# Mutating a minibinder against the flagellar export chaperone FliS

A tyrosine stands out among the leucines and glutamates on one helical face of the flagellar export chaperone FliS from Acidobacteriota. A 74-residue minibinder lays two helices across this face. All structures and outcomes described here are computed by a model, not measured in the laboratory.

Target sequence: MAYTNSYLEHEVLGATRVELVKILYRSAIEAIAHARRHLKNGEIRERSRQISKAWDILAELNRSLDHMQAGELARSLCELYVYLQNRLLEANAAQSDEPLAEAELLLNTLAEAWNQLPDIDCTY

Starting binder: MSILSEFTQLFMEAFKEASRRISKAVKEAEKAMKDDDDDGDSDKKRKKAIKALAKALKELADAMKDIAKFVEDQ

Modelled complex:
């Protein structure tokens, strides 16, 4: 699903490229945290909705890598995002928390990297 | 050579090493996931690969922090 154009247009108009990446990471981490809560509560439809949201955000992050000039990092992040997308699908299919916990940990760790760069474009 | 050019070179070198470690750890995690036979060795291998991946990402975060301090000090 293309996440709503109005949301992305609003955030893009008011944010730098690094700020957009930070917003996407935060949104994906929140979706995964919500999915973990819904899994614990047996709320299957909402769990699946949140997993799909996180999956779509990872796809958007992957598309944003086309602008990175550090090609090896872009390729490595692409591999990481695809790995996480597959773990999210596995969590949904197996109704399992472990892949969600893994994705939350890794995204939080990488978000710390972006949060150290207040004015640096991630494409360098 | 300007200070900005020096910074760019340091930035690219740090990212190259981090990229190598991330790619290696992701491939190890993918291999462990595909070998999802449920014996104790397979589970240990996956958890070890995830720990290595988290460590590589933290080293990237630390490198970015050092670079941000260098820029701030200019």
């Amino acid at each position: 699903m293309a996440y709503t154009n109005s949301y992305l247009e609003h955030e893009v108009l008011g944010a730098t490229r690094v700020e957009l990446v930070k917003i996407l990471y935060r949104s994906a981490i929140e979706a995964i945290a919500h999915a973990r809560r819904h899994l614990k509560n047996g709320e299957i439809r909402e769990r699946s909705r949140q997993i799909s949201k996180a999956w779509d955000i990872l796809a958007e992050l992957n598309r944003s890598l086309d602008h990175m000039q550090a090609g090896e990092l872009a390729r490595s992040l692409c591999e990481l995002y695809v790995y996480l997308q597959n773990r999210l699908l596995e969590a949904n299919a197996a109704q399992s928390d472990e892949p969600l916990a893994e994705a939350e940990l890794l995204l939080n760790t990488l978000a710390e990297a972006w949060n150290q760069l207040p004015d640096i474009d991630c494409t360098y | 050579m300007s200070i900005l050019s020096e910074f760019t070179q340091l930035f690219m070198e740090a990212f190259k090493e981090a990229s190598r470690r991330i790619s290696k750890a992701v491939k190890e995690a993918e291999k462990a996931m595909k070998d999802d036979d449920d014996d104790g060795d397979s589970d240990k291998k996956r958890k070890k690969a995830i720990k290595a991946l988290a460590k590589a990402l933290k080293e990237l975060a630390d490198a970015m922090k050092d670079i941000a301090k260098f820029v701030e000090d200019q």

Every mutation is in the binder, and each variant is compared with the current lead, initially the starting binder.

## L53F

Problem: L53, on helix 2, rests against target L106. How does phenylalanine fare here?

Solution: Predicted affinity is lower, so L53 stays. The variant cannot be placed reliably on the target, possibly because the rigid ring fits poorly in a space that suits leucine.

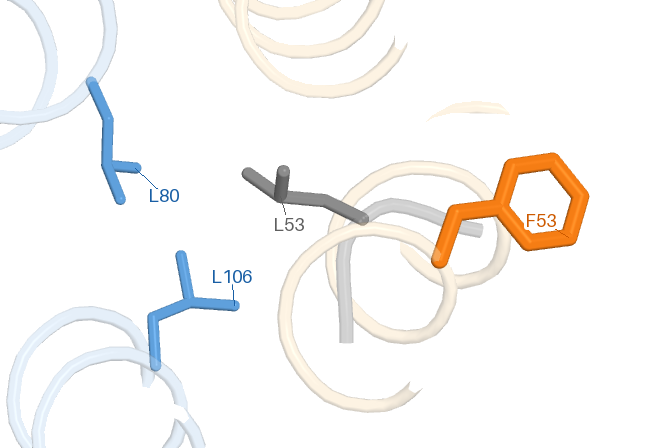
L53F laid onto the earlier pose, with the old side chain gray, the new one orange, and target L80 and L106 blue. These views use one predicted model apiece and draw its polar contacts as dashes; the text goes by what most predictions agree on, which may be fewer bonds.

## M33L

Problem: M33, on helix 1, touches target R87. What does leucine do?

Solution: It comes out far ahead in the prediction and becomes the current lead. L33 keeps the R87 contact and also reaches the target's tyrosine, Y83. Its branched, less flexible side chain probably settles well against the ring.

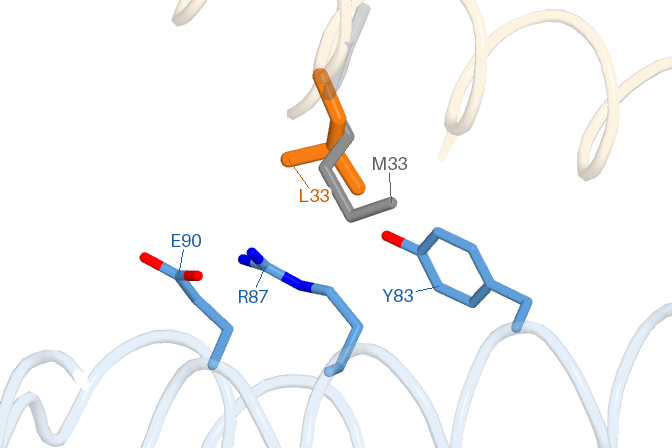
M33L with target Y83, R87 and E90.

## V26I

Problem: V26, on helix 1, sits against target E79, L80 and Y83. What follows from isoleucine's extra carbon?

Solution: The mutation is predicted to be damaging and is dropped. I26 touches the same residues, but binder L33 loses its contact with target Y83, suggesting that the added bulk nudges the helix.

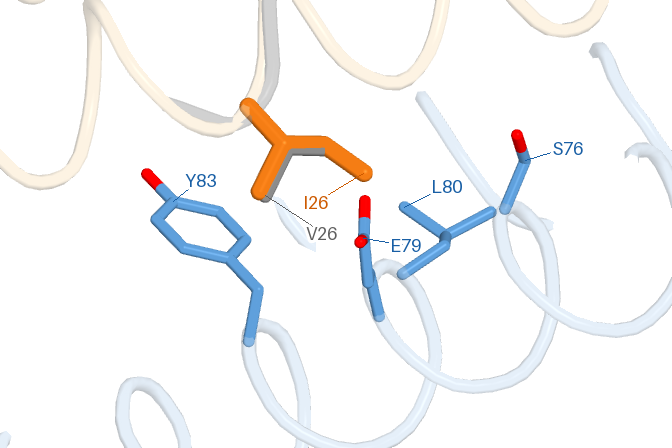
V26I with target S76, E79, L80 and Y83.

## K47L

Problem: K47, on helix 2, only grazes target E98. How does leucine compare?

Solution: Predicted affinity is much lower, and K47 stays. No dependable binding arrangement emerges. The lysine's positive charge may matter near this acidic patch even without close contact.

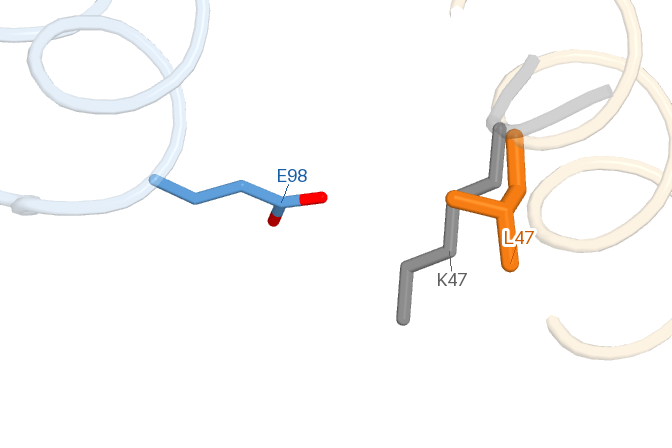
K47L with target E98.

## L53W

Problem: Tryptophan replaces L53, the helix 2 neighbour of target L106. What is the effect?

Solution: The variant falls far behind in the prediction and is discarded. Its position on the target is uncertain. With phenylalanine also unfavourable, the likely explanation is limited room for aromatic rings.

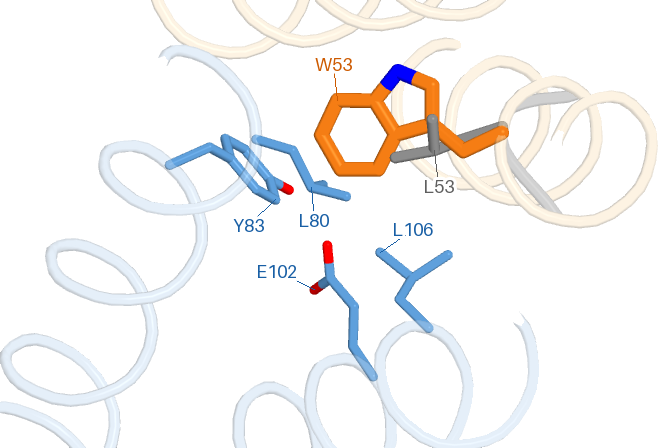
L53W with target L80, Y83, E102 and L106.

## R46V

Problem: R46, on helix 2, forms salt bridges with target E98 and E102 but lies near the target's positively charged R87. How does valine alter the balance?

Solution: It is predicted to be severely damaging, so R46 remains. V46 merely brushes E102. Elsewhere, binder L53 gains contact with target L80, while binder M64 loses target Q116. The salt bridges apparently outweigh any repulsion from R87.

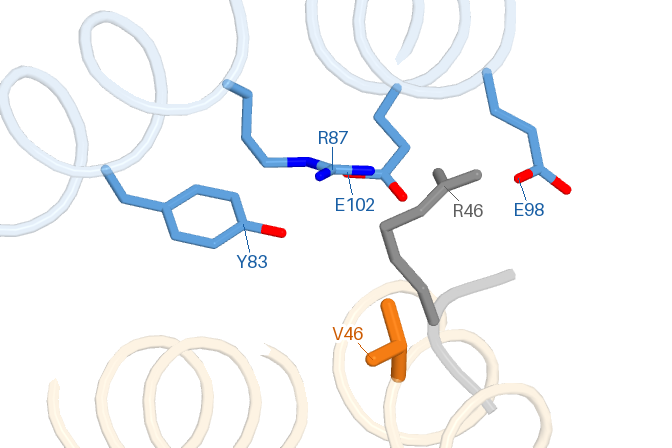
R46V with target Y83, R87, E98 and E102.

## L57A

Problem: L57, midway along helix 2, nestles among target L80, L106, T109 and L110. What happens with alanine?

Solution: Predicted affinity drops sharply, and the current lead stands. The model finds no convincing placement. A lone methyl group probably leaves this largely hydrophobic hollow unfilled.

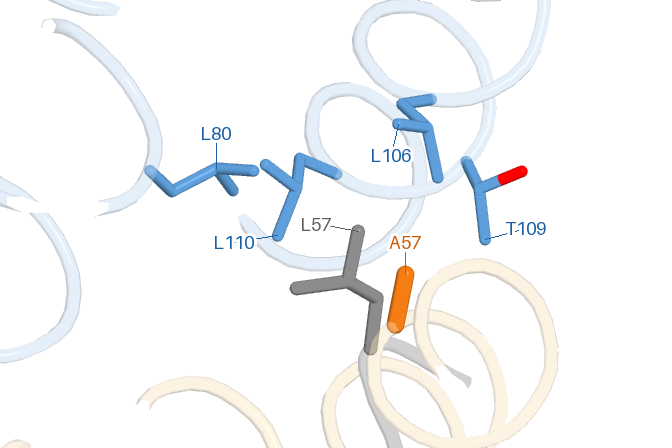
L57A with target L80, L106, T109 and L110.

## F15R

Problem: F15, on helix 1, leans on target L73. How does arginine perform?

Solution: It comes out far behind in the prediction, so F15 is kept. The modelled complex is unreliable. A charged group is presumably a poor substitute for a nonpolar ring beside leucine.

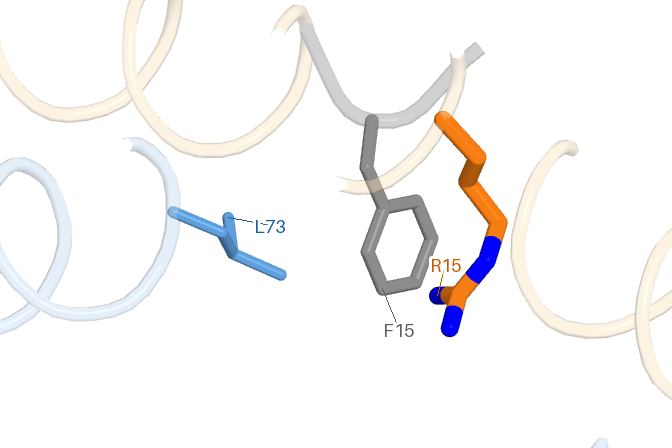
F15R laid onto the earlier pose, with target L73.

## L57M

Problem: Methionine takes the place of L57, which meets target L80, L106, T109 and L110 from helix 2. What results?

Solution: The swap is predicted to be highly damaging and is not retained. No clear docking arrangement appears. Since both alanine and methionine fare badly, the hollow seems to favor leucine's branched shape as well as its bulk.

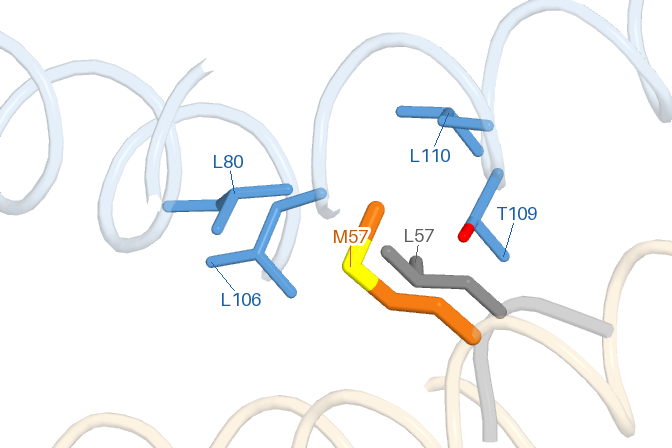
L57M with target L80, L106, T109 and L110.

## K47E

Problem: K47 on helix 2 makes only glancing contact with target E98. What does reversing its charge do?

Solution: Predicted affinity is far lower, leaving the current lead unchanged. The binder's placement becomes doubtful. Glutamate may be repelled by E98, which already has the binder's acidic D43 nearby.

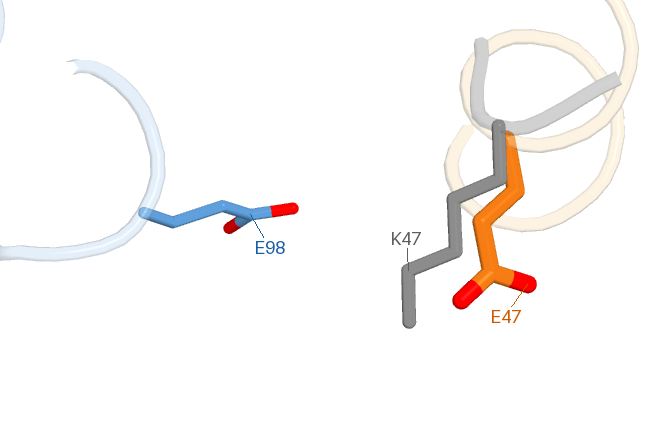
K47E with target E98.

## K47Y

Problem: How does tyrosine serve in place of K47, on helix 2 at the fringe of target E98?

Solution: This variant trails by a wide margin in the prediction and is set aside. Its contacts cannot be assigned with confidence. Aliphatic, acidic and aromatic replacements all remove a positive charge, the likeliest shared cause.

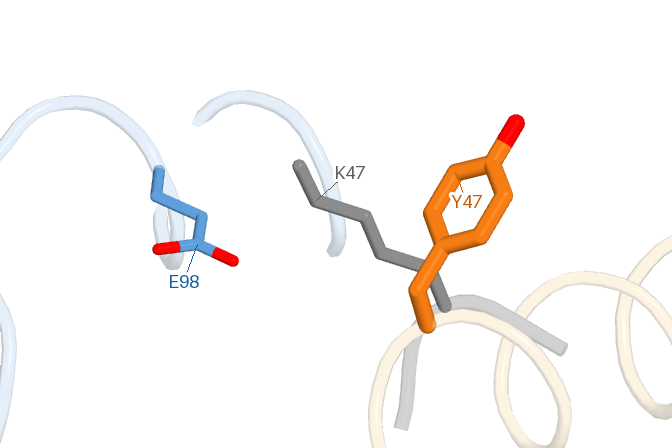
K47Y with target E98.

## F7M

Problem: F7, early in helix 1, has no consistent contact with the target. What does methionine change?

Solution: The mutation is predicted to be tolerated, with no clear gain, and is not carried forward. M7 also lacks a lasting target contact, which may explain the indifference. Binder L53 picks up target L80 without evident benefit.

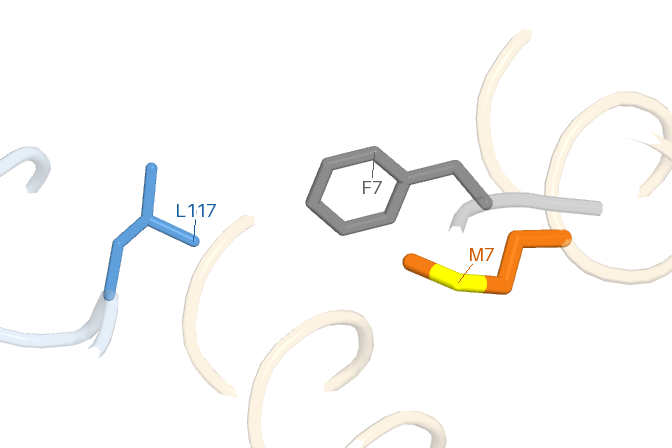
F7M with target L117.

## A61Q

Problem: A61, on helix 2, lies against target E112 and A113. How does glutamine fare?

Solution: Predicted affinity is much lower, and the variant is dropped. There is no trustworthy arrangement to show why. Perhaps neutral glutamine gives up alanine's compact fit without gaining a compensating interaction.

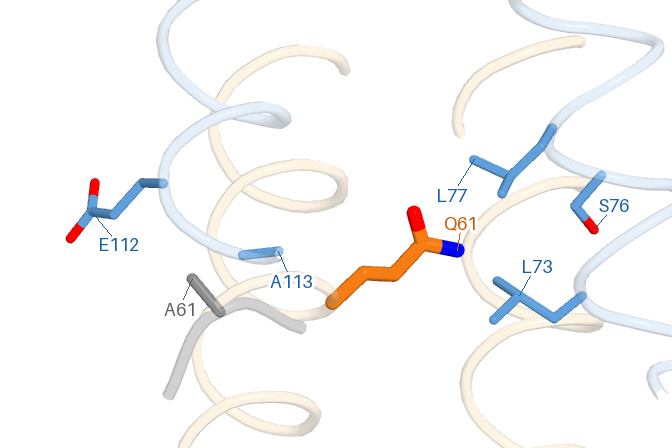
A61Q laid onto the earlier pose, with target L73, S76, L77, E112 and A113.

## A29L

Problem: A29, on helix 1, touches target Y83. What is the effect of leucine here?

Solution: It is predicted to be strongly damaging, so A29 stays. The model cannot settle on a binding position. The larger side chain may crowd the tyrosine and hold the helix away.

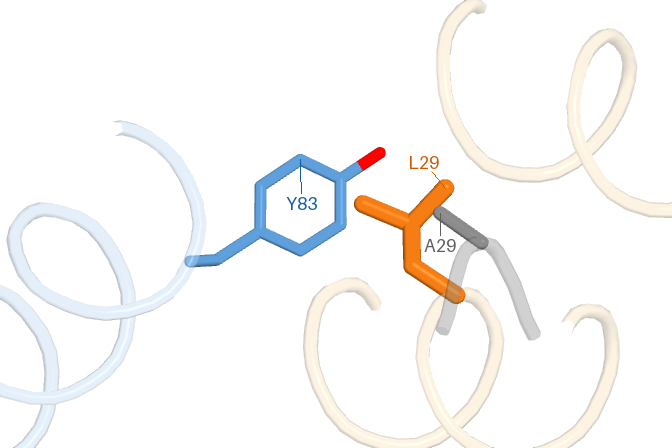
A29L with target Y83.

## A61K

Problem: Lysine replaces A61, the helix 2 residue beside target E112 and A113. How does it compare?

Solution: Predicted affinity is higher, and M33L/A61K becomes the current lead. K61 keeps both contacts, reaches target Q116 and forms a salt bridge with E112, while binder K58 loses its own bridge to that glutamate. The contrast with glutamine suggests that positive charge makes a long side chain worthwhile here.

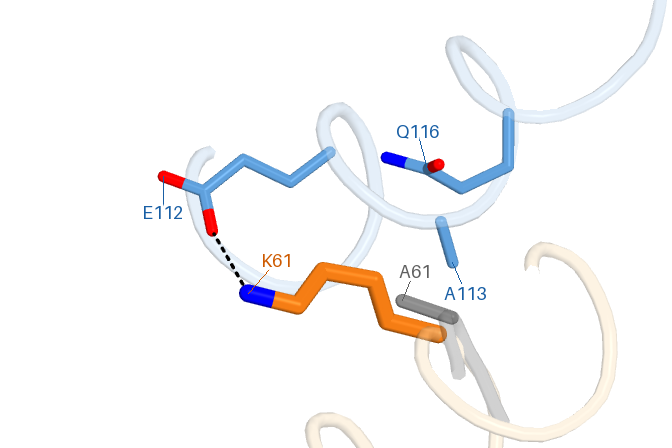
A61K with target E112, A113 and Q116.

## I67Y

Problem: I67, late in helix 2, makes no persistent contact with the target. What does tyrosine do?

Solution: The mutation is predicted to be advantageous and joins the current lead. Y67 has no regular partner on the target either, so the contacts do not explain the gain.

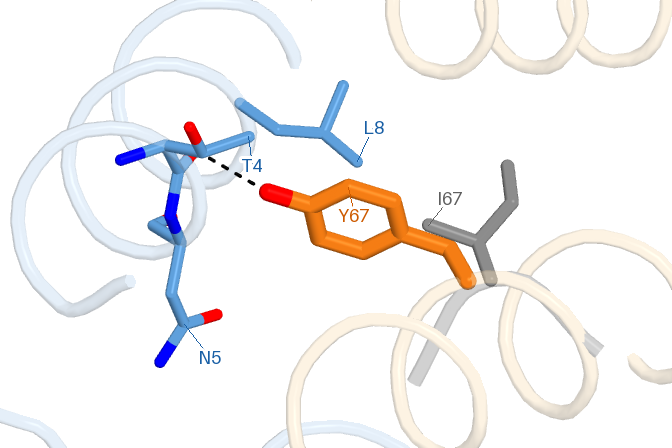
I67Y, with the old binder laid onto the new pose and target T4, N5 and L8 drawn.

## The resulting design

The best design overall is M33L/A61K/I67Y. It comes out far ahead of the starting binder in the prediction, and its interface is modelled with confidence.

Final binder: MSILSEFTQLFMEAFKEASRRISKAVKEAEKALKDDDDDGDSDKKRKKAIKALAKALKELKDAMKDYAKFVEDQ

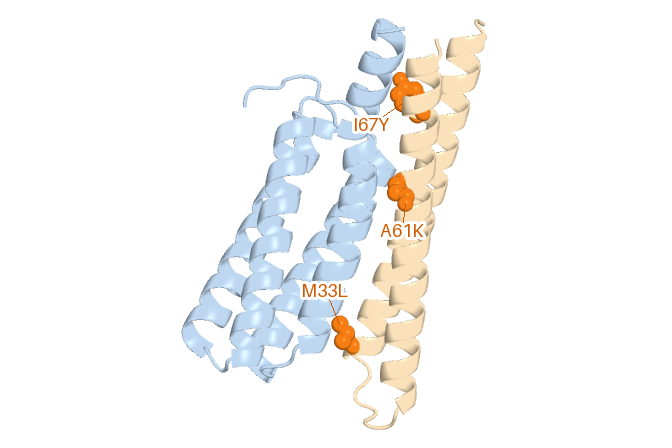
The whole final complex, with the target pale blue, the binder pale orange and the M33L/A61K/I67Y side chains as orange spheres.

## What FliS wants from a binder

The predictions favor closely fitted aliphatic side chains around target Y83: valine at binder position 26, alanine at 29 and leucine at 33. Along helix 2, they favor leucines at 53 and 57 against the patch around target L106. Binder I50, L60 and M64 extend this nonpolar surface, and binder S23 hydrogen-bonds to target E79, though these positions are untested.

The predictions also favor positive charges facing the target's glutamates, with binder R46 bridging to E98 and E102, K47 lying near E98, and K61 pairing with E112. Tyrosine is preferred over isoleucine at binder position 67 for reasons that remain unclear.

The binder changes to avoid, as modelled, are extra bulk at 26, 29 or 53, a smaller or unbranched residue at 57, loss of positive charge at 46 or 47, glutamine at 61, and arginine in place of the ring at 15.